# Mutations in a minibinder against a SEC-C domain-containing protein

The binder covers a mixed surface of helices, strands and loops on a SEC-C domain-containing protein from an Anaerolineae bacterium. All structures and binding outcomes here are computed predictions, not laboratory measurements.

Target: MMKISPNAPCPCGRGLKYKKCCGALHRGQPAVTPEDLMRSRYSAYALKNVAYIMKTTHPLSPHYQANPAAWEAQLKIFCDTTRFEKLNVLSTQKGSTPDEGYVTYRATMFQGTRDISSTERSLFRRLQGRWLYVEGK

Starting binder, 76 residues: GEKEREKYEEILLEAFDLLAKQFYKLGKNKGESDEEIVDMVVEKIKAKLKKENFEIPEEELRENLRKAILILKRGI

Computed backbone of the complex, before any changes:
Amino acid sequence: MMKISPNAPCPCGRGLKYKKCCGALHRGQPAVTPEDLMRSRYSAYALKNVAYIMKTTHPLSPHYQANPAAWEAQLKIFCDTTRFEKLNVLSTQKGSTPDEGYVTYRATMFQGTRDISSTERSLFRRLQGRWLYVEGK
Amino acid sequence: GEKEREKYEEILLEAFDLLAKQFYKLGKNKGESDEEIVDMVVEKIKAKLKKENFEIPEEELRENLRKAILILKRGI
């Protein structure tokens, strides 16, 4: 994980200091909403906090990998080769139950000179009281 | 045992580094399939390890490389 000053702006772009924003979630506070979780995962990617990305992935997600060493290494390569410039949260939607929600966001990202920015509508589900990432489109 | 597993993990990290370089070099989605990139990486790793007389679980390596490509393409 990259070191970040607790007083630095949170990478998620919400306008708060890291320690009072995604940093609290990275230290173990549970996300209250799917948007909070999505912002904390974006910040984790930007800070190369791969353990947090893995921990917040739903076990039934198609992106979940049973081999943690290989999964960690794969995520590390992505984080090491990607520059995370900006996050814009575009909308949120409730799912069909209280334990399901959607966040639509645009992440501005580059791999070298290649613009890999994308817009995704991400699905989150609550499992045992914790919001977890499932998948996106 | 443990030393063989540790060596496999080192090889896997090297394979992921090579995969990322090939992925960026080839301009992804302009003519090279994901399997062609995987094949190139696997063949380079196998050629290196042949000189060391070390065999790897090739199918496991290929699957891990396919997953890595999906992560590189999907983003976050």

At the start, the binder's first and third helices lie against the target helix bearing Gln74, Ile77 and Phe78, while its last residue, Ile76, sits among aromatic side chains. Mutations are always in the binder, and each variant is compared with the parent sequence, the best design up to that point.

## Glu9→Tyr + Ala20→Ser + Ile76→Phe

In the first helix, Glu9 has no steady contact and Ala20 grazes target Ile77 and Thr81. Ile76 rests against target Tyr42, Tyr45, Phe78, Phe84 and Tyr105.

The variant is a better predicted binder and becomes the parent sequence. The pose shifts, Tyr9 meets target Ala73, and Ser20 hydrogen-bonds to target Gln111 in place of binder Tyr24. Phe76 leaves target Phe78 but adds Met38, Arg41, Ala107 and Met109, and its backbone hydrogen-bonds to Tyr105. The ring plausibly fills this pocket better, though no mutation can be credited alone.

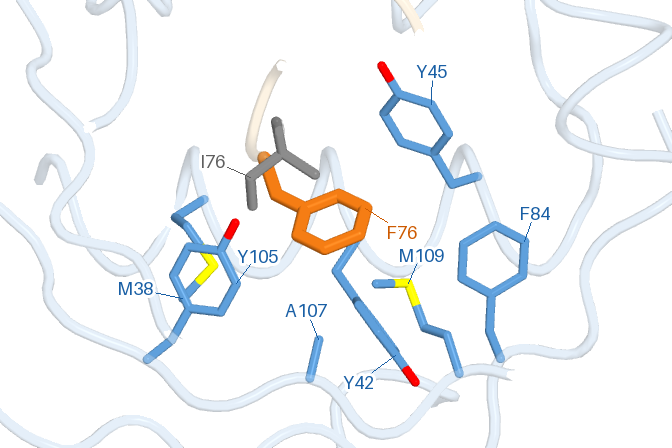
Ile76→Phe near target Tyr42, Tyr45 and Tyr105, with the old binder overlaid on the new pose (old side chain gray, new orange, target blue). These views use one predicted model apiece and draw its polar contacts as dashes; the discussion ignores those that don't recur across predictions.

## Ile71→Met

Ile71, in the third helix, lies against target Leu75 and Phe78. Predicted binding is weaker with methionine. Met71 keeps these partners and adds target Gln74, but binder Phe76 loses target Arg41. A flexible chain may fit this patch less snugly than branched isoleucine.

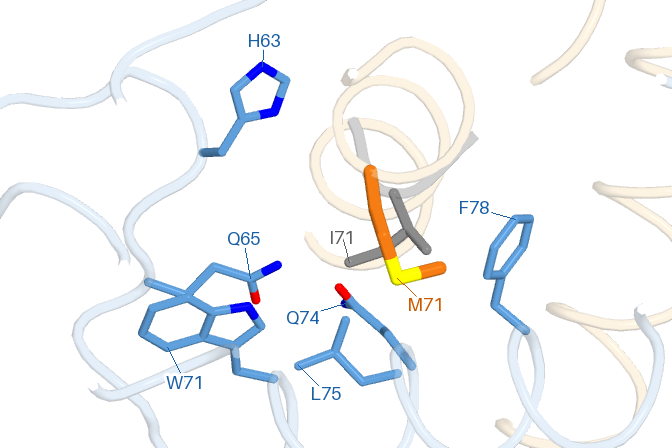
Ile71→Met beside target Gln74, Leu75 and Phe78.

## Ser20→Ile + Leu70→Glu + Phe76→Glu

Ser20 hydrogen-bonds to target Gln111, Leu70 of the third helix contacts target His63, and Phe76 occupies the pocket. This combination is expected to hurt greatly, and no reliable pose emerges. Burying a charge in the largely hydrophobic pocket is a likely cost, although the other mutations may contribute.

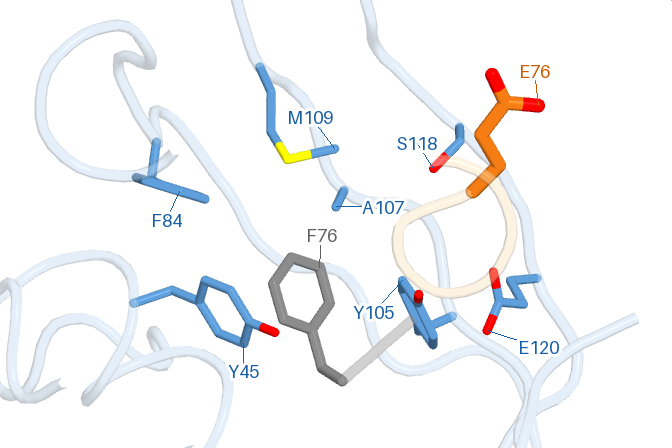
Phe76→Glu overlaid on the parent pose, near target Tyr45, Phe84 and Tyr105.

## Phe16→Met + Lys67→Glu + Ile71→Leu

Phe16, in the first helix, touches target Ile77 and Phe78. In the third, Lys67 touches target Gln65, and Ile71 target Leu75 and Phe78. The variant is a far poorer predicted binder, with an uncertain placement. Reshaping the hydrophobic contacts around Phe78, reversing a charge, or both could be responsible.

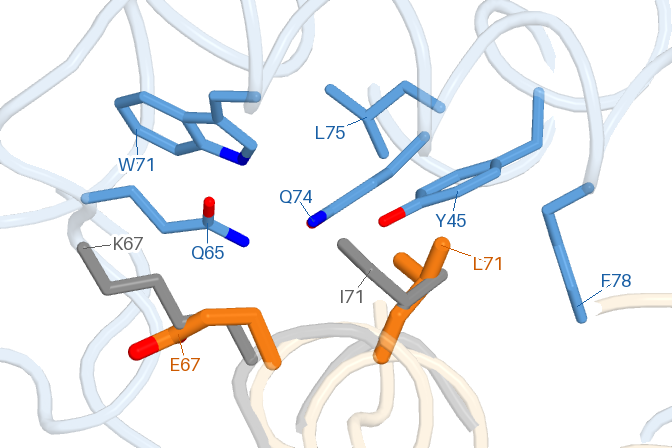
Ile71→Leu and Lys67→Glu near target Gln65, Leu75 and Phe78.

## Lys73→Met + Phe76→Gln

Lys73, in the third helix, only brushes target His63 and Glu120, whereas Phe76 fills the pocket. Predicted binding is much weaker, and the complex is unresolved. A polar amide probably replaces the ring poorly, but losing the lysine may also matter.

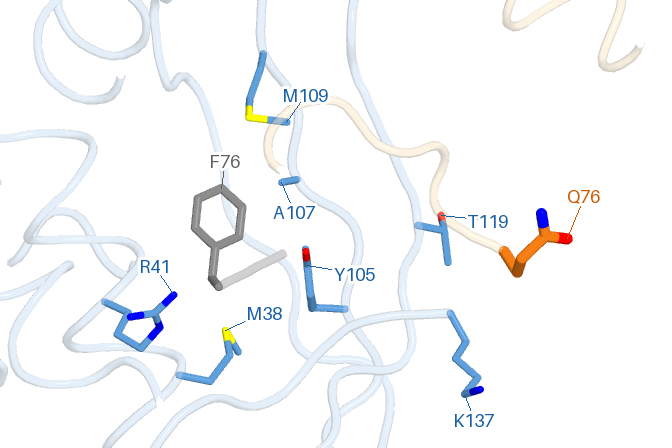
Phe76→Gln overlaid on the parent pose, near target Met38, Tyr105 and Met109.

## Lys21→Tyr + Arg74→Tyr + Phe76→Ile

Lys21, in the first helix, sits near the like charge of target Arg114. In the terminal loop, Arg74 leans on target Tyr45 and Phe76 occupies the pocket.

These mutations are expected to hurt. Tyr21 hardly reaches Arg114, and Tyr74 contacts target His63 and Tyr133. Ile76 stays in the pocket but lacks target Phe84, Ala107 and Met109, suggesting that poorer filling contributes.

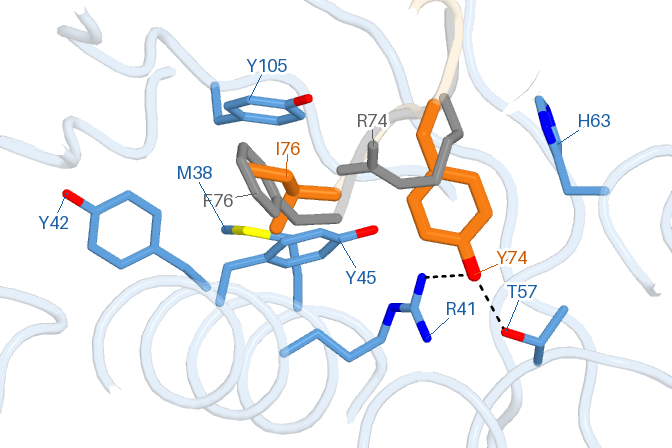
Phe76→Ile and Arg74→Tyr near target Tyr42, Tyr45, His63 and Tyr105.

## Lys21→Glu + Tyr24→Met + Leu70→Thr

Lys21 neighbors target Arg114, Tyr24 of the first helix rests on target Arg114 and Ile116, and Leu70 contacts target His63. Predicted binding is far weaker, with no dependable pose. Glutamate could in principle attract Arg114, but any benefit may be outweighed by losing the tyrosine and leucine.

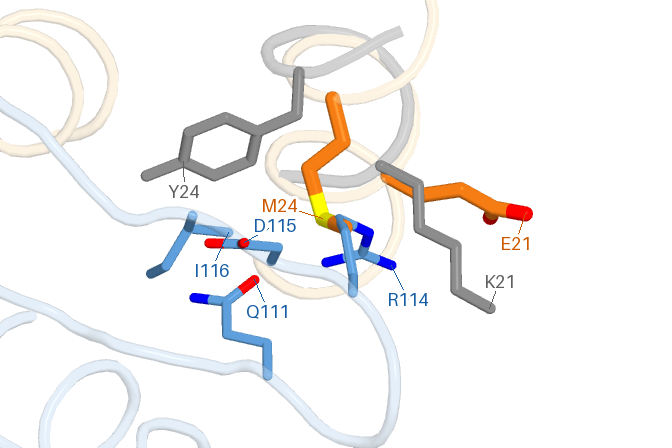
Tyr24→Met and Lys21→Glu overlaid on the parent pose, near target Arg114 and Ile116.

## Lys46→Met + Lys67→Arg

Lys46, in the second helix, makes no lasting target contact, while Lys67 touches target Gln65. The pair is expected to help, and both mutations enter the parent sequence. Met46 remains off the interface and Arg67 still touches Gln65, so the contacts do not explain the gain.

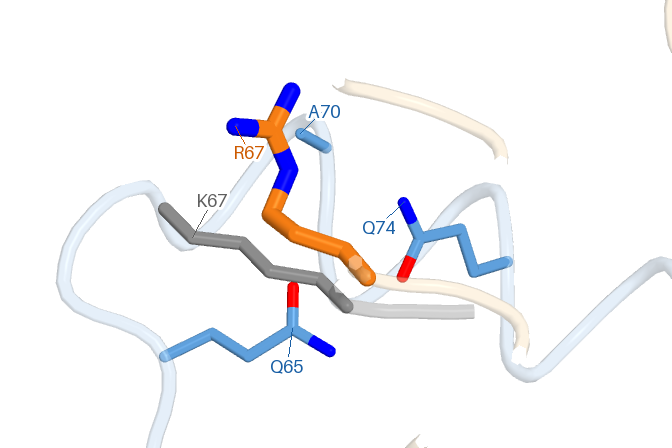
Lys67→Arg near target Gln65, Ala70 and Gln74.

## Gly75→Asn

Gly75, in the terminal loop, hydrogen-bonds through its backbone to target Tyr133. The variant is a much poorer predicted binder and cannot be placed reliably. Glycine probably supplies the tight fit or backbone geometry that lets binder Phe76 enter its pocket.

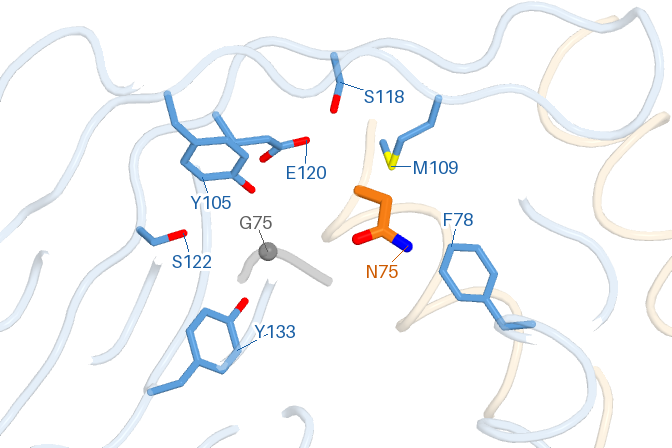
Gly75→Asn overlaid on the parent pose, near target Glu120, Ser122 and Tyr133.

## Ile71→Gln

Ile71 now contacts target Gln74, Leu75 and Phe78. Glutamine is expected to hurt severely, leaving no credible pose. Together with the milder loss for methionine, this suggests that the site needs hydrophobicity as well as a particular shape.

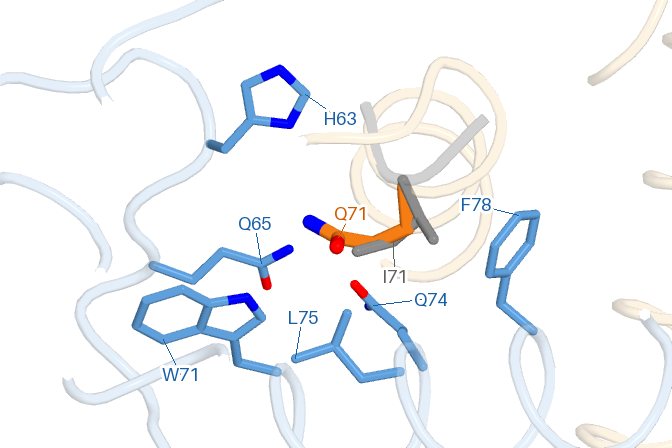
Ile71→Gln beside target Gln74, Leu75 and Phe78.

## Lys73→Tyr

Lys73 makes only glancing contact with target His63. With tyrosine, predicted binding is far weaker and the pose is uncertain. So faint a contact does not explain the loss, which also cautions against blaming the earlier Lys73→Met + Phe76→Gln result solely on the pocket.

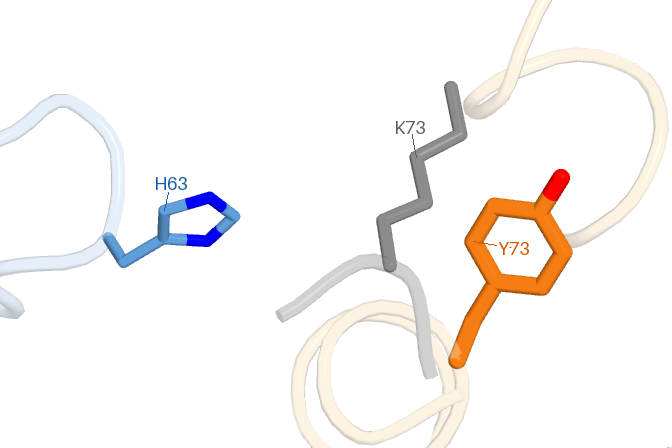
Lys73→Tyr overlaid on the parent pose, near target His63.

## Ala68→Val + Phe76→Ser

Ala68, in the third helix, grazes target Gln74, while Phe76 fills the pocket. The variant is a far poorer predicted binder without a well-defined complex. Serine would leave much of the pocket empty, and valine might crowd the helix.

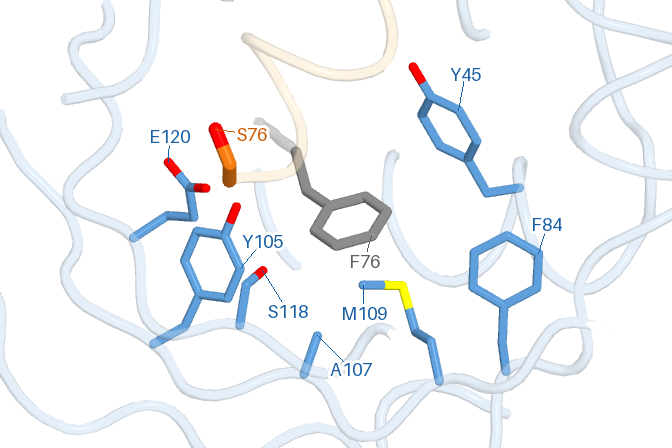
Phe76→Ser overlaid on the parent pose, near target Tyr45, Phe84 and Tyr105.

## Arg67→Phe

Arg67 lies against target Gln65. Predicted binding is essentially unchanged, and the parent sequence keeps arginine. Phe67 contacts target Gln65, Asn67 and Ala70, and binder Ala68 settles against target Gln74. A positive charge appears dispensable here, at least when a large ring replaces it.

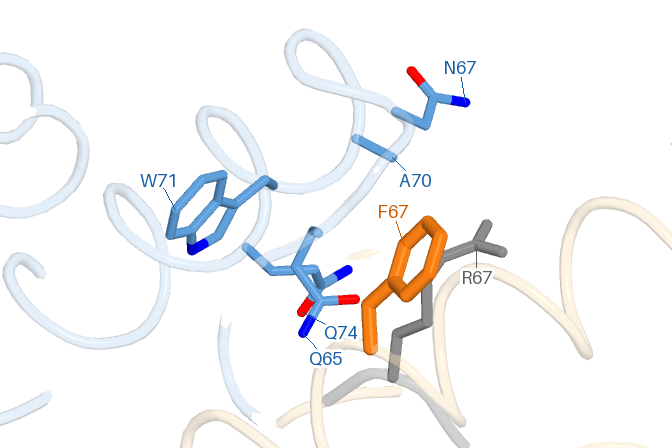
Arg67→Phe near target Gln65, Asn67 and Ala70.

## Tyr24→Met + Arg67→Val

Tyr24 rests on target Ile116, and Arg67 on target Gln65. Predicted binding is much weaker. Met24 still meets Ile116, and Val67 touches target Gln65 and Gln74, so the contacts offer little explanation. Both variants carrying Met24 fare badly, but neither isolates it.

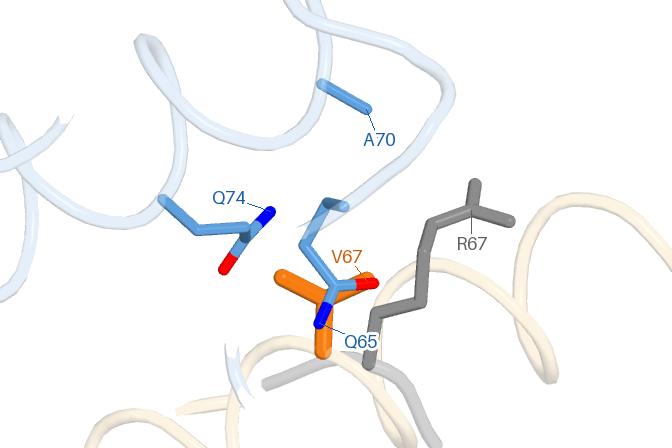
Arg67→Val near target Gln65, Ala70 and Gln74.

## Tyr9→Gln + Lys21→Pro

Tyr9 now contacts target Ile77, and Lys21 target Arg114. The pair is expected to hurt greatly. Neither new residue holds a contact, and the pose shifts: binder Phe16 leaves target Ile77 and Phe78, and binder Asp17 loses its salt bridge to Arg114. Proline may distort the first helix, compounding the loss of the tyrosine.

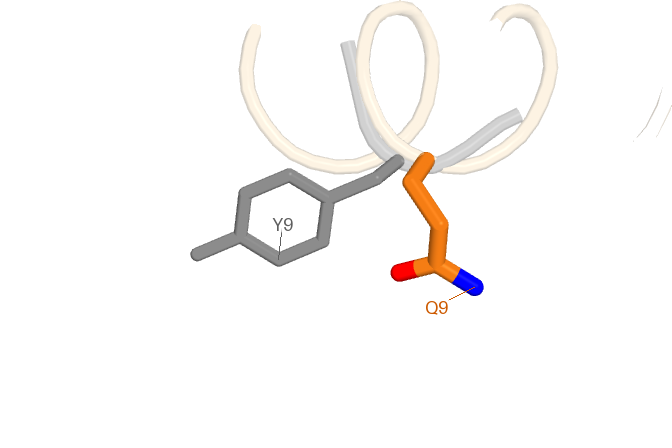
Tyr9→Gln with the old binder overlaid on the new pose, and no target residue close enough to draw.

## Gly75→Leu + Phe76→Asp

The backbone of Gly75 bonds to target Tyr133, and Phe76 occupies the pocket. The variant is a much poorer predicted binder, lacking a trustworthy pose. Either mutation could suffice, since one adds bulk where asparagine is not tolerated and the other puts a charge among hydrophobic residues.

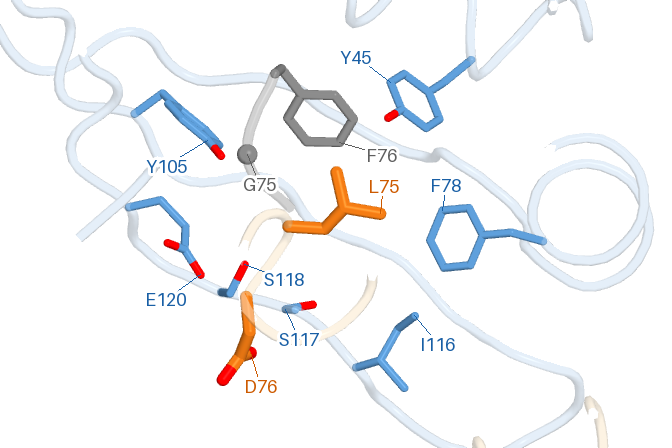
Phe76→Asp and Gly75→Leu overlaid on the parent pose, near target Tyr45, Phe78 and Tyr105.

## Arg74→Gly

Arg74, in the terminal loop, lies against target Tyr45 and Phe78. Predicted binding is stronger with glycine, and the mutation is kept.

Gly74 scarcely touches Tyr45, but the first helix changes partners: binder Tyr9, Leu13 and Phe16 gain target Ala69, Ala73 and Gln74, respectively. Tyr9 loses target Ile77, Phe16 loses target Phe78, and the salt bridge from binder Asp17 disappears. A smaller, more flexible loop may let the binder settle better.

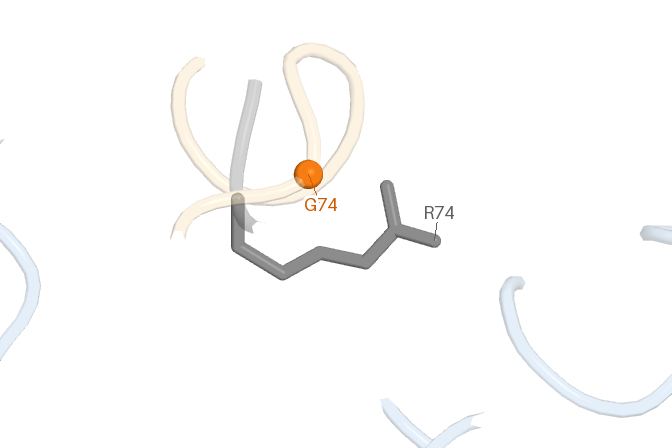
Arg74→Gly with the old binder overlaid on the new pose, and no target residue close enough to draw.

## The resulting design

The best design carries Glu9→Tyr + Ala20→Ser + Lys46→Met + Lys67→Arg + Arg74→Gly + Ile76→Phe. It is a far better predicted binder than the starting sequence, and its interface is modelled with confidence.

Final binder: GEKEREKYYEILLEAFDLLSKQFYKLGKNKGESDEEIVDMVVEKIMAKLKKENFEIPEEELRENLRRAILILKGGF

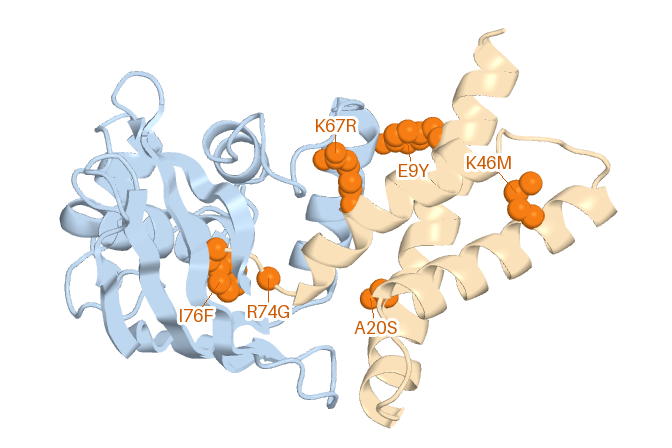
The whole final complex, with the target pale blue, the binder pale orange and side chains that differ from the start as orange spheres.

## What the predictions favor

The predictions favor an aromatic anchor, binder Phe76, in the pocket formed by target Met38, Arg41, Tyr42, Tyr45, Phe84, Tyr105, Ala107 and Met109. Every variant with a polar or charged residue there fares much worse, though always alongside other mutations. The preceding loop does best with glycine at binder positions 74 and 75.

On the binder's third helix, branched, hydrophobic Ile71 suits target Leu75 and Phe78, and Leu70 covers target Pro62 and His63. Position 67 accepts arginine or phenylalanine; in the final model, Arg67 hydrogen-bonds to the backbone of target Ser61, Pro62 and Tyr64. Binder Asn64 adds hydrogen bonds to target Gln65 and Gln74.

On the first helix, the favored design lays the large side chains of Tyr9, Leu13 and Phe16 along the target helix from Ala69 to Ile77, with binder Tyr24 against target Gln111, Arg114 and Ile116.

The predictions argue against polarity at binder positions 71 and 76, a side chain at 75, tyrosine in place of Lys73, and probably proline within the first helix.